# Antibody variants against prephenate dehydrogenase

The target is prephenate dehydrogenase from Alteromonadaceae, possibly a single domain of it.

Target sequence: MDKTKLIEQIQENLKDIYHKAIDADTVIQQQQEQGKAKYTELFKDSLFKAKDRQFLPYVEELASDLVLLQESQDDEHFVTQLKVMVAKLEQIHGLLANFKQLTR

Starting antibody Fv, with heavy (HC) and light (LC) chains each numbered sequentially: VH: QVQLVQSGAEVKKPGSSVKVSCKAFGGILNKYVISWVRQAPGQGLEWMGRILPKRGKTNYAQKFQGRVTLIADKSTNTAYMELSSLRSEDTAVYYCAGGGVLPFLFEGVIWGQGTMVTVSS VL: DIQMTQSPSSLSASVGDRVTITCRASQGIINFLAWYQQKPEKAPKSLIYAADKLQSGVPSRFSGSGSGTDFTLTISSLQPEDFATYYCQQSFYSPQTFGGGTKVEIK

Co-folded model of the target and the binder:
Amino acid sequence: MDKTKLIEQIQENLKDIYHKAIDADTVIQQQQEQGKAKYTELFKDSLFKAKDRQFLPYVEELASDLVLLQESQDDEHFVTQLKVMVAKLEQIHGLLANFKQLTR
Amino acid sequence: QVQLVQSGAEVKKPGSSVKVSCKAFGGILNKYVISWVRQAPGQGLEWMGRILPKRGKTNYAQKFQGRVTLIADKSTNTAYMELSSLRSEDTAVYYCAGGGVLPFLFEGVIWGQGTMVTVSS
Amino acid sequence: DIQMTQSPSSLSASVGDRVTITCRASQGIINFLAWYQQKPEKAPKSLIYAADKLQSGVPSRFSGSGSGTDFTLTISSLQPEDFATYYCQQSFYSPQTFGGGTKVEIK
């Protein structure tokens, strides 16, 4: 297993969702300043420990997960952590896409 | 604009312990990876370990395993490094350094001012 | 442990010179590489993170490049305040490790 290549792929994915999250959070902040909160339901039932109304905390959780993945010594533990991270990545990509559609 | 402020210099005897504090201002400790790095007089930089304050997870360099304990206190926004069984070769300046959990995207490491620990009889 | 080989260990240069410092990792570290400046009796100061990202507040004469194993810090036109010791650090593998440092001195 080439752990370095997998970590590099996760890092590139995180760069992408970070940029999308920053853009989305700007819109969320503007909506909150106008007293609008129409997407609080978007963040329910997530795979994340974070419970927030902005995307960046979720990206930060994934980033800290990556730190732990890099430090994993056992291949079985690495694979278990990786599977959880992939599921979280899939979920946040879906949430960002849904948010973009909801704010068109 | 996070600033890390460390506790003052300490003089210790061999065999004792030291606990250095690192308080964050202008930011929340939980958003960072807090590393501890030391520098003996005239020498380079040596990484001791790091803590993820939000997760409470630590990772120590093997050289310090069993002697170092890293702690984060969320209520006071302060990280601590405790080093036990001190020896003369532990004489060094001890730094805390904080970086965002995404160091490749956010910003580089912010350094505390350093704490001189002198171990002598 | 990942060895970080920094070259040269010291150099002498004049104000206005282009200065290049290299850092080689014993294994691939992707872009998990930072550069620091340290003046005598001062804490290190971050210059470059993620191999090529300039830290906020650092002059644009500083730049970083490289990925994988070979990394470079460049100072395009050396200034009087740039005489210091420079360190690279990898943060991909535990324990994280620093290069041995490069002392930049006035010629």

The structures here were modeled rather than measured, so every effect on binding is a prediction.

Variant 1. With HC Phe106→Arg and LC Phe32→Tyr, computed binding went up from the starting design. LC Phe32, in CDR-L1, had rested against target Gln11 and Gln70. Tyrosine kept the packing on Gln70 and hydrogen-bonded to both glutamines, whose amides are natural partners for a hydroxyl. In CDR-H3, the arginine lost the phenylalanine's contact with target Tyr18. The new hydrogen bonds were the likelier source of the gain, though the edits were not separated. Both were carried forward.

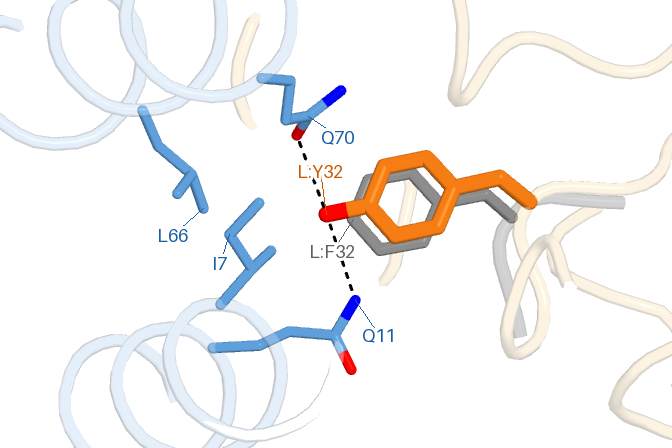
LC Phe32→Tyr near target Ile7, Gln11 and Gln70, with the old side chain gray, the new one orange and target residues blue. Throughout, dashed lines are the polar contacts of just the one model drawn; only those that persist from model to model count as bonds in the text.

Variant 2. HC Lys54→Met, Gly56→Asp and Gly100→Leu, together with LC Tyr93→Phe, were predicted to bind better than the best design so far. In CDR-H2, Lys54 had made no lasting contact, whereas the flexible methionine lay against target Glu60. Its neighbors HC Leu52 and Arg55 gained packing on target Ser64, and Arg55 also on Leu68. The other new residues had no stable partner, and the faint touch of LC Tyr93 on target Thr4 disappeared. A closer fit of CDR-H2 may explain the improvement. All four edits were kept.

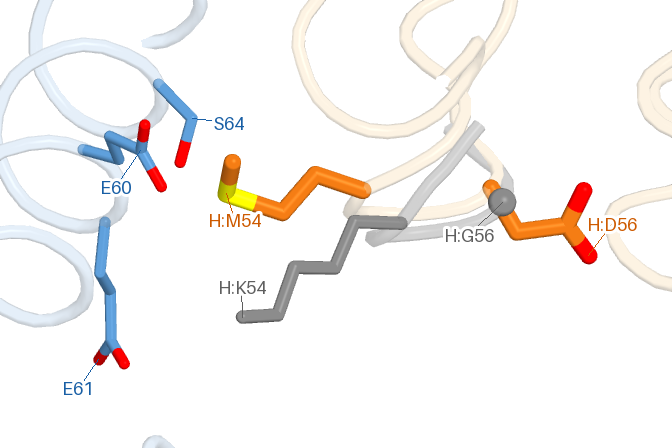
HC Lys54→Met and Gly56→Asp beside target Glu60, Glu61 and Ser64.

Variant 3. Computed binding went down with HC Arg50→His, Leu52→His and Val101→Tyr plus LC Phe92→Gly. The antibody took a different pose. HC Arg50's salt bridge to target Glu71 vanished, as did Leu52's packing on target Ser64, Val67 and Leu68. HC Tyr101 made a backbone hydrogen bond to target Tyr18, where valine had sat on Ala63 and Ser64. The LC glycine kept none of Phe92's contacts with target Thr4, Ile7 and Gln70. Losing several anchors at once probably unsettled the original pose, and the edits were dropped.

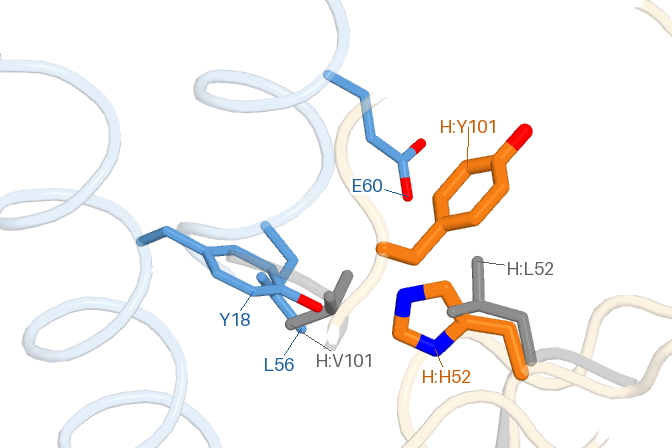
HC Leu52→His and Val101→Tyr with target Tyr18, Leu56 and Glu60, the old binder overlaid on the new pose.

Variant 4. The LC edits Ile30→Pro, Tyr32→Val, Ser91→Tyr and Phe92→Leu gave a design predicted to bind worse. Proline still met target Thr4 and Glu8, and leucine still met Ile7 and Gln70. Valine, however, is short and has no polar group, and it only grazed target Gln11, giving up the tyrosine's hydrogen bonds to Gln11 and Gln70. The backbone bonds from LC positions 91 and 92 to Gln70 also went, along with HC Phe104's packing on Gln11. Leaving these glutamines without polar partners was the probable cost. Nothing was retained.

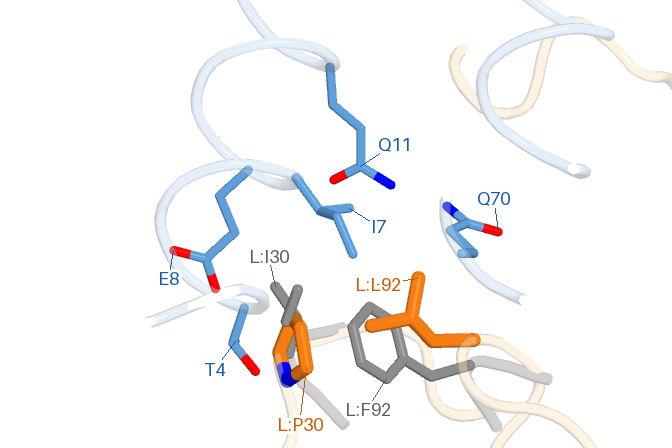
LC Phe92→Leu and Ile30→Pro near target Thr4, Ile7, Glu8, Gln11 and Gln70.

Variant 5. HC Gly99→Ala and Pro103→Ser were combined with LC Lys53→Asn and Phe92→Tyr, and computed binding went up. Only position 92, in CDR-L3, touched the target, and the tyrosine kept Ile7 while losing Thr4 and Gln70. Elsewhere, HC Leu105 gained packing on target Lys15, HC Arg106 on Tyr18 and LC Tyr32 on Ile7, while HC Leu102 left Val59. Glycine and proline strongly influence backbone shape, so replacing them may have reseated CDR-H3, but the edited residues' own contacts did not explain the gain. This became the best design so far.

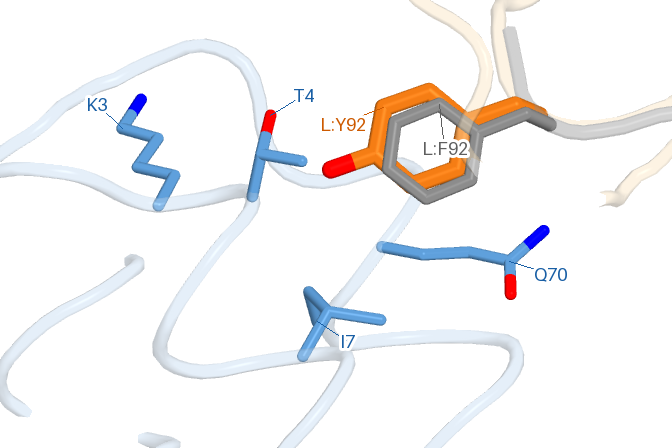
LC Phe92→Tyr beside target Lys3, Thr4, Ile7 and Gln70.

Variant 6. HC Leu102→Ala and Arg106→Ser, with LC Ile30→Arg and Tyr92→His, were predicted to bind far worse. HC Leu102 had lain across target Tyr18, Glu60 and Ala63, a surface that alanine could scarcely reach, and the serine lost Tyr18 altogether. LC Arg30 formed a salt bridge with target Glu8, but LC positions 30, 32 and 92 all lost their hold on Ile7. An exposed ion pair apparently could not repay so much lost packing around Tyr18 and Ile7. The variant was discarded.

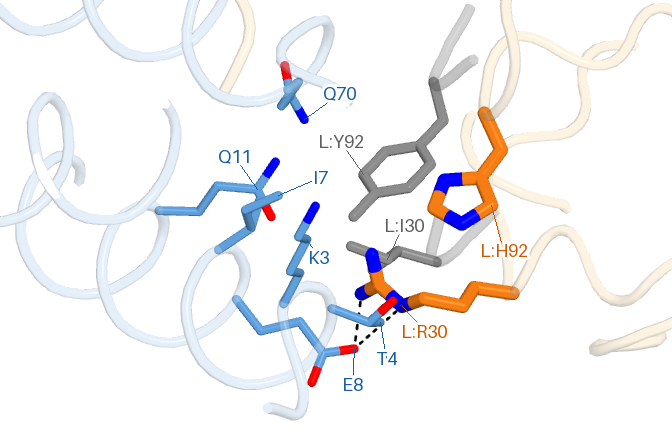
LC Ile30→Arg and Tyr92→His near target Thr4, Ile7, Glu8 and Gln70.

Variant 7. Computed binding fell sharply with HC Lys57→Val and Asn59→Ser plus LC Ile30→Arg and Ser91→Ala. The shorter CDR-H2 side chains all but lost target Leu68 and gave up the hydrogen bond to Glu71. LC Arg30 touched only target Thr4, with no salt bridge this time, and position 91 lost its backbone bond to Gln70. LC Tyr32 again came away from target Ile7, HC Phe104 from Gln11 and HC Arg106 from Tyr18. Both variants with Arg30 uncovered Ile7, suggesting that a nonpolar residue suits this position, although other edits accompanied it each time. The edits were set aside.

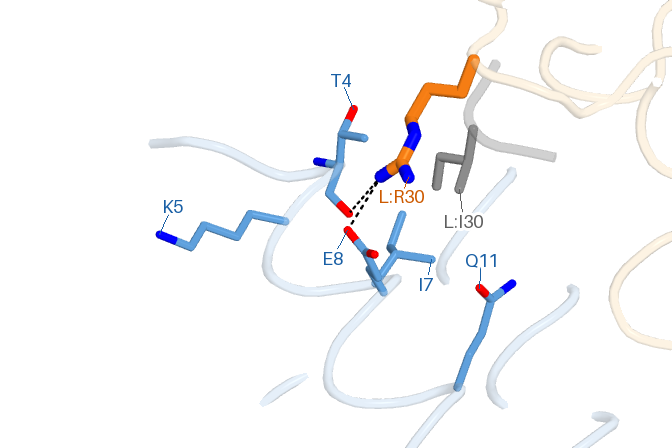
LC Ile30→Arg with target Thr4, Ile7, Glu8 and Gln11.

Variant 8. The HC edits Leu52→Ser, Met54→Tyr, Phe104→Asn and Arg106→Leu were predicted to bind much worse. The model could not place the antibody reliably, so new contacts could not be assigned. Previously Leu52 had covered target Ser64, Val67 and Leu68, and Phe104 had covered Gln11 and Leu14, while Met54 met Glu60 and Arg106 met Tyr18. Putting small polar residues on two largely nonpolar patches was a plausible cause, but no single edit could be blamed. None was kept.

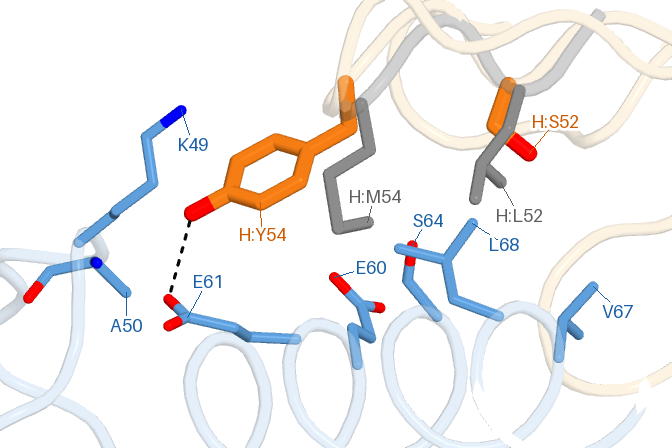
HC Met54→Tyr and Leu52→Ser near target Glu60, Glu61, Ser64, Val67 and Leu68.

Variant 9. With HC Lys31→Arg and Arg106→Gly and LC Tyr92→Ser and Gln96→Leu, computed binding went down. In CDR-H1, arginine preserved the lysine's salt bridge to target Glu60, and LC position 96 had no steady contact in either form. The glycine lost target Tyr18, and the serine exchanged packing on Ile7 for a backbone hydrogen bond to Gln70. Meanwhile LC Tyr32 and Ser91 lost their own bonds to Gln70. The smaller side chains seemed the likeliest cause, and the best design so far stood.

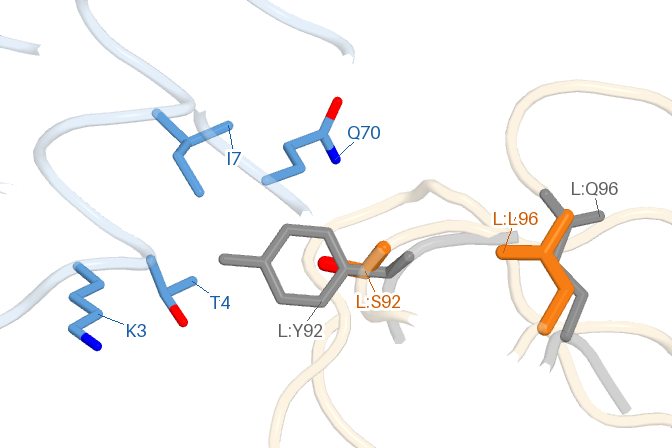
LC Tyr92→Ser and Gln96→Leu with target Thr4, Ile7 and Gln70.

Variant 10. A design carrying HC Arg55→Gly and Leu102→Met was predicted to bind worse. Methionine kept the leucine's contacts and also reached target Val59. Arg55, by contrast, had formed a salt bridge with target Asp65, hydrogen-bonded to Ser64 and lain against Ser64 and Leu68, using both its charged tip and its hydrocarbon stem. Glycine supplied none of this, which probably outweighed the extra packing. Neither edit was adopted.

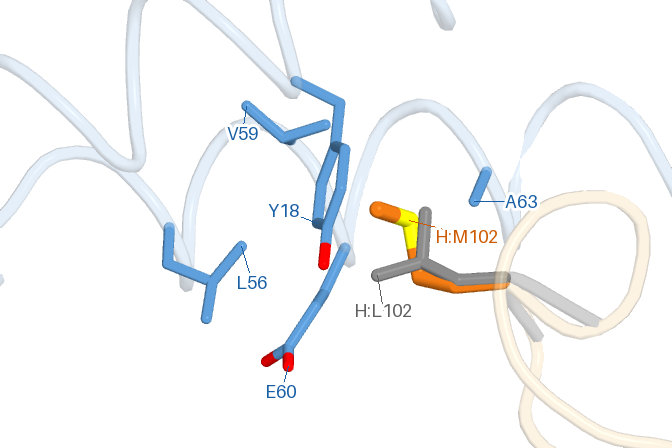
HC Leu102→Met among target Tyr18, Leu56, Val59, Glu60 and Ala63.

Variant 11. HC Arg106→Gly and LC Tyr92→Ser, now on their own, lowered computed binding. Their packing on target Tyr18 and Ile7, respectively, was lost, and the serine only brushed Gln70. LC Tyr32 also left Ile7, and LC Ser91 lost its backbone bond to Gln70. This pair was therefore enough to produce a decline like that of variant 9, though the share of each edit remained unknown. Both were rejected.

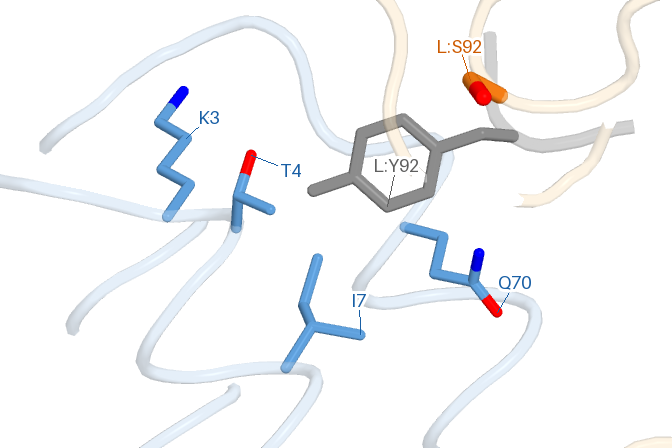
LC Tyr92→Ser near target Lys3, Thr4, Ile7 and Gln70.

Variant 12. Computed binding held about level with HC Lys31→Arg and Lys57→Ile. Arginine again paired with target Glu60, and isoleucine packed on Leu68 as the lysine had. This suggested that position 31 needed a positive charge in either form, whereas position 57 contributed mainly nonpolar surface. With no clear gain, the edits were not carried forward.

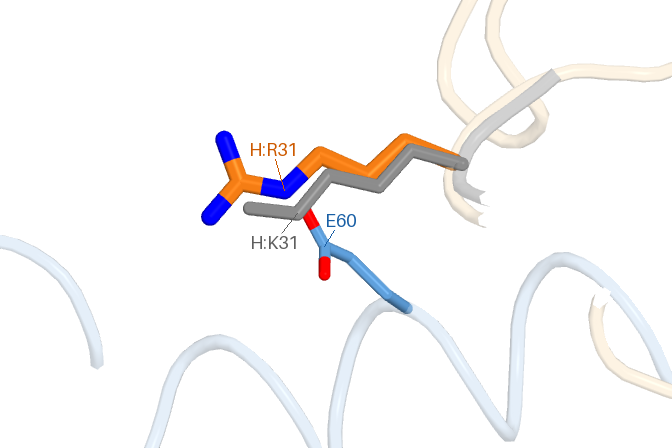
HC Lys31→Arg beside target Glu60.

Variant 13. LC Tyr32→Arg and Ser94→Gly were predicted to bind about as well as the best design so far. Arginine lost the ring's packing on target Ile7 and Gln70 but kept hydrogen bonds to Gln11 and Gln70. LC Tyr92 gained bonds to target Thr4 and Gln70, while position 94 stayed out of contact. Alongside the phenylalanine and valine seen earlier, this suggested that hydrogen bonding mattered more than aromaticity at position 32. The edits were not kept.

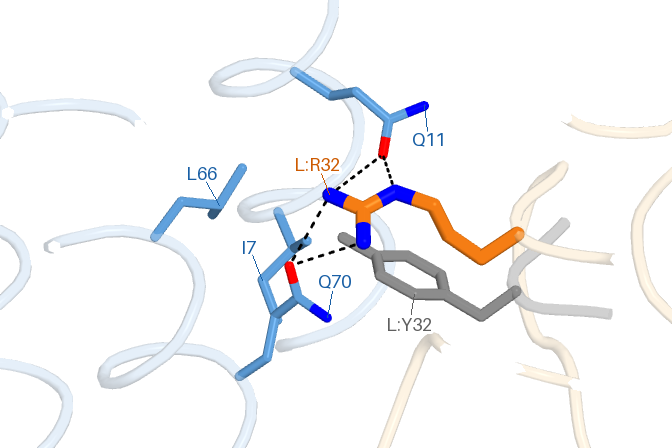
LC Tyr32→Arg with target Ile7, Gln11, Leu66 and Gln70.

Variant 14. HC Lys31→Arg with LC Tyr92→Leu left computed binding essentially unchanged. The salt bridge to target Glu60 persisted. Leucine kept the packing on target Ile7 and added packing and a backbone hydrogen bond at Gln70, though HC Asn59 lost its bond to Glu71. An aliphatic side chain could apparently stand in for the ring, so the decline in variant 4 more likely came from its other edits. The best design so far was retained.

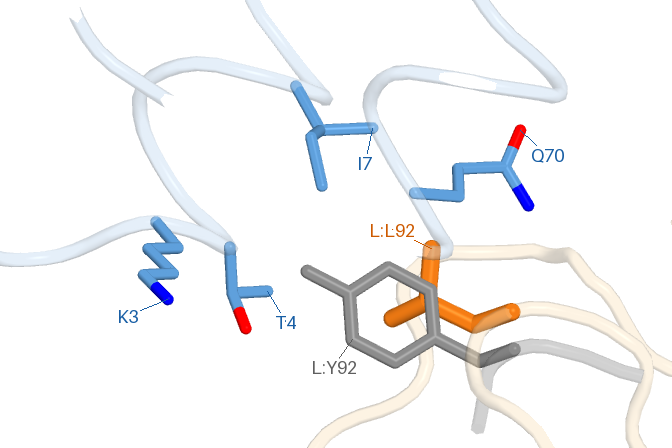
LC Tyr92→Leu near target Thr4, Ile7 and Gln70.

Variant 15. With HC Arg50→Tyr and Phe104→Met, the design was predicted to bind about the same. Tyrosine replaced the salt bridge to target Glu71 with a hydrogen bond and packed on Val67 and Glu71. Methionine lost target Leu14 and barely reached Gln11. HC Leu102 gained target Leu56 and Val59, while HC Leu52 lost Ser64 and Leu68. Gains and losses may have canceled, and neither edit was taken up.

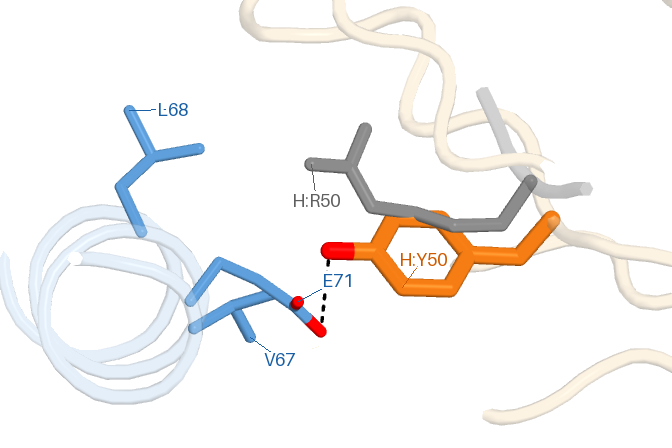
HC Arg50→Tyr beside target Val67, Leu68 and Glu71.

The best design overall was variant 5, which accumulated the edits of variants 1, 2 and 5. It had a confidently modeled interface and was predicted to bind far better than the start.

Final sequence: VH: QVQLVQSGAEVKKPGSSVKVSCKAFGGILNKYVISWVRQAPGQGLEWMGRILPMRDKTNYAQKFQGRVTLIADKSTNTAYMELSSLRSEDTAVYYCAGALVLSFLREGVIWGQGTMVTVSS VL: DIQMTQSPSSLSASVGDRVTITCRASQGIINYLAWYQQKPEKAPKSLIYAADNLQSGVPSRFSGSGSGTDFTLTISSLQPEDFATYYCQQSYFSPQTFGGGTKVEIK

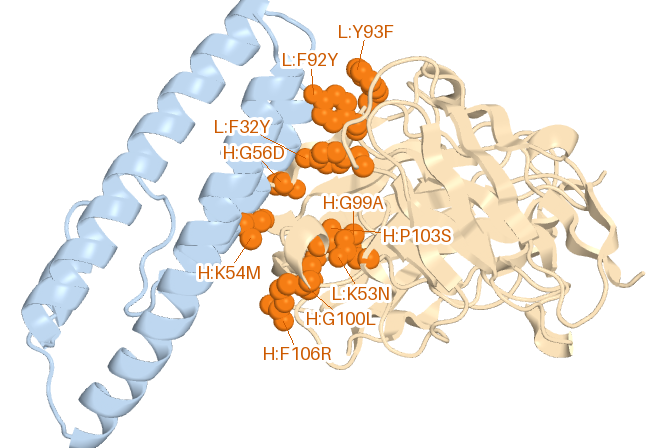
The final complex, with the target pale blue, the binder pale orange and side chains that differ from the start as orange spheres.

The predictions favored a binder that covered the nonpolar patches of the target's helices and paired with the polar residues beside them. Target Ile7 was best served by bulky, largely nonpolar side chains, isoleucine at LC 30 and tyrosine or leucine at LC 92. Target Gln11 and Gln70 favored a long hydrogen-bonding residue at LC 32, tyrosine or arginine, supported by the backbone of LC Ser91. Target Leu14, Lys15, Tyr18 and Ala63 were covered by HC Val101, Leu102, Phe104, Leu105 and Arg106, and target Val67 and Leu68 by HC Leu52, helped by lysine or isoleucine at HC 57.

Among the target's acidic residues, Glu60 favored lysine or arginine at HC 31 with Met54 packed alongside, Asp65 favored HC Arg55, and Glu71 accepted arginine or tyrosine at HC 50. Although edits were always tested in groups, the predictions argued against small residues at HC 52, 55, 102, 104 and 106 or LC 92, against a short nonpolar residue at LC 32, and against trading packing on target Ile7 for a charge at LC 30.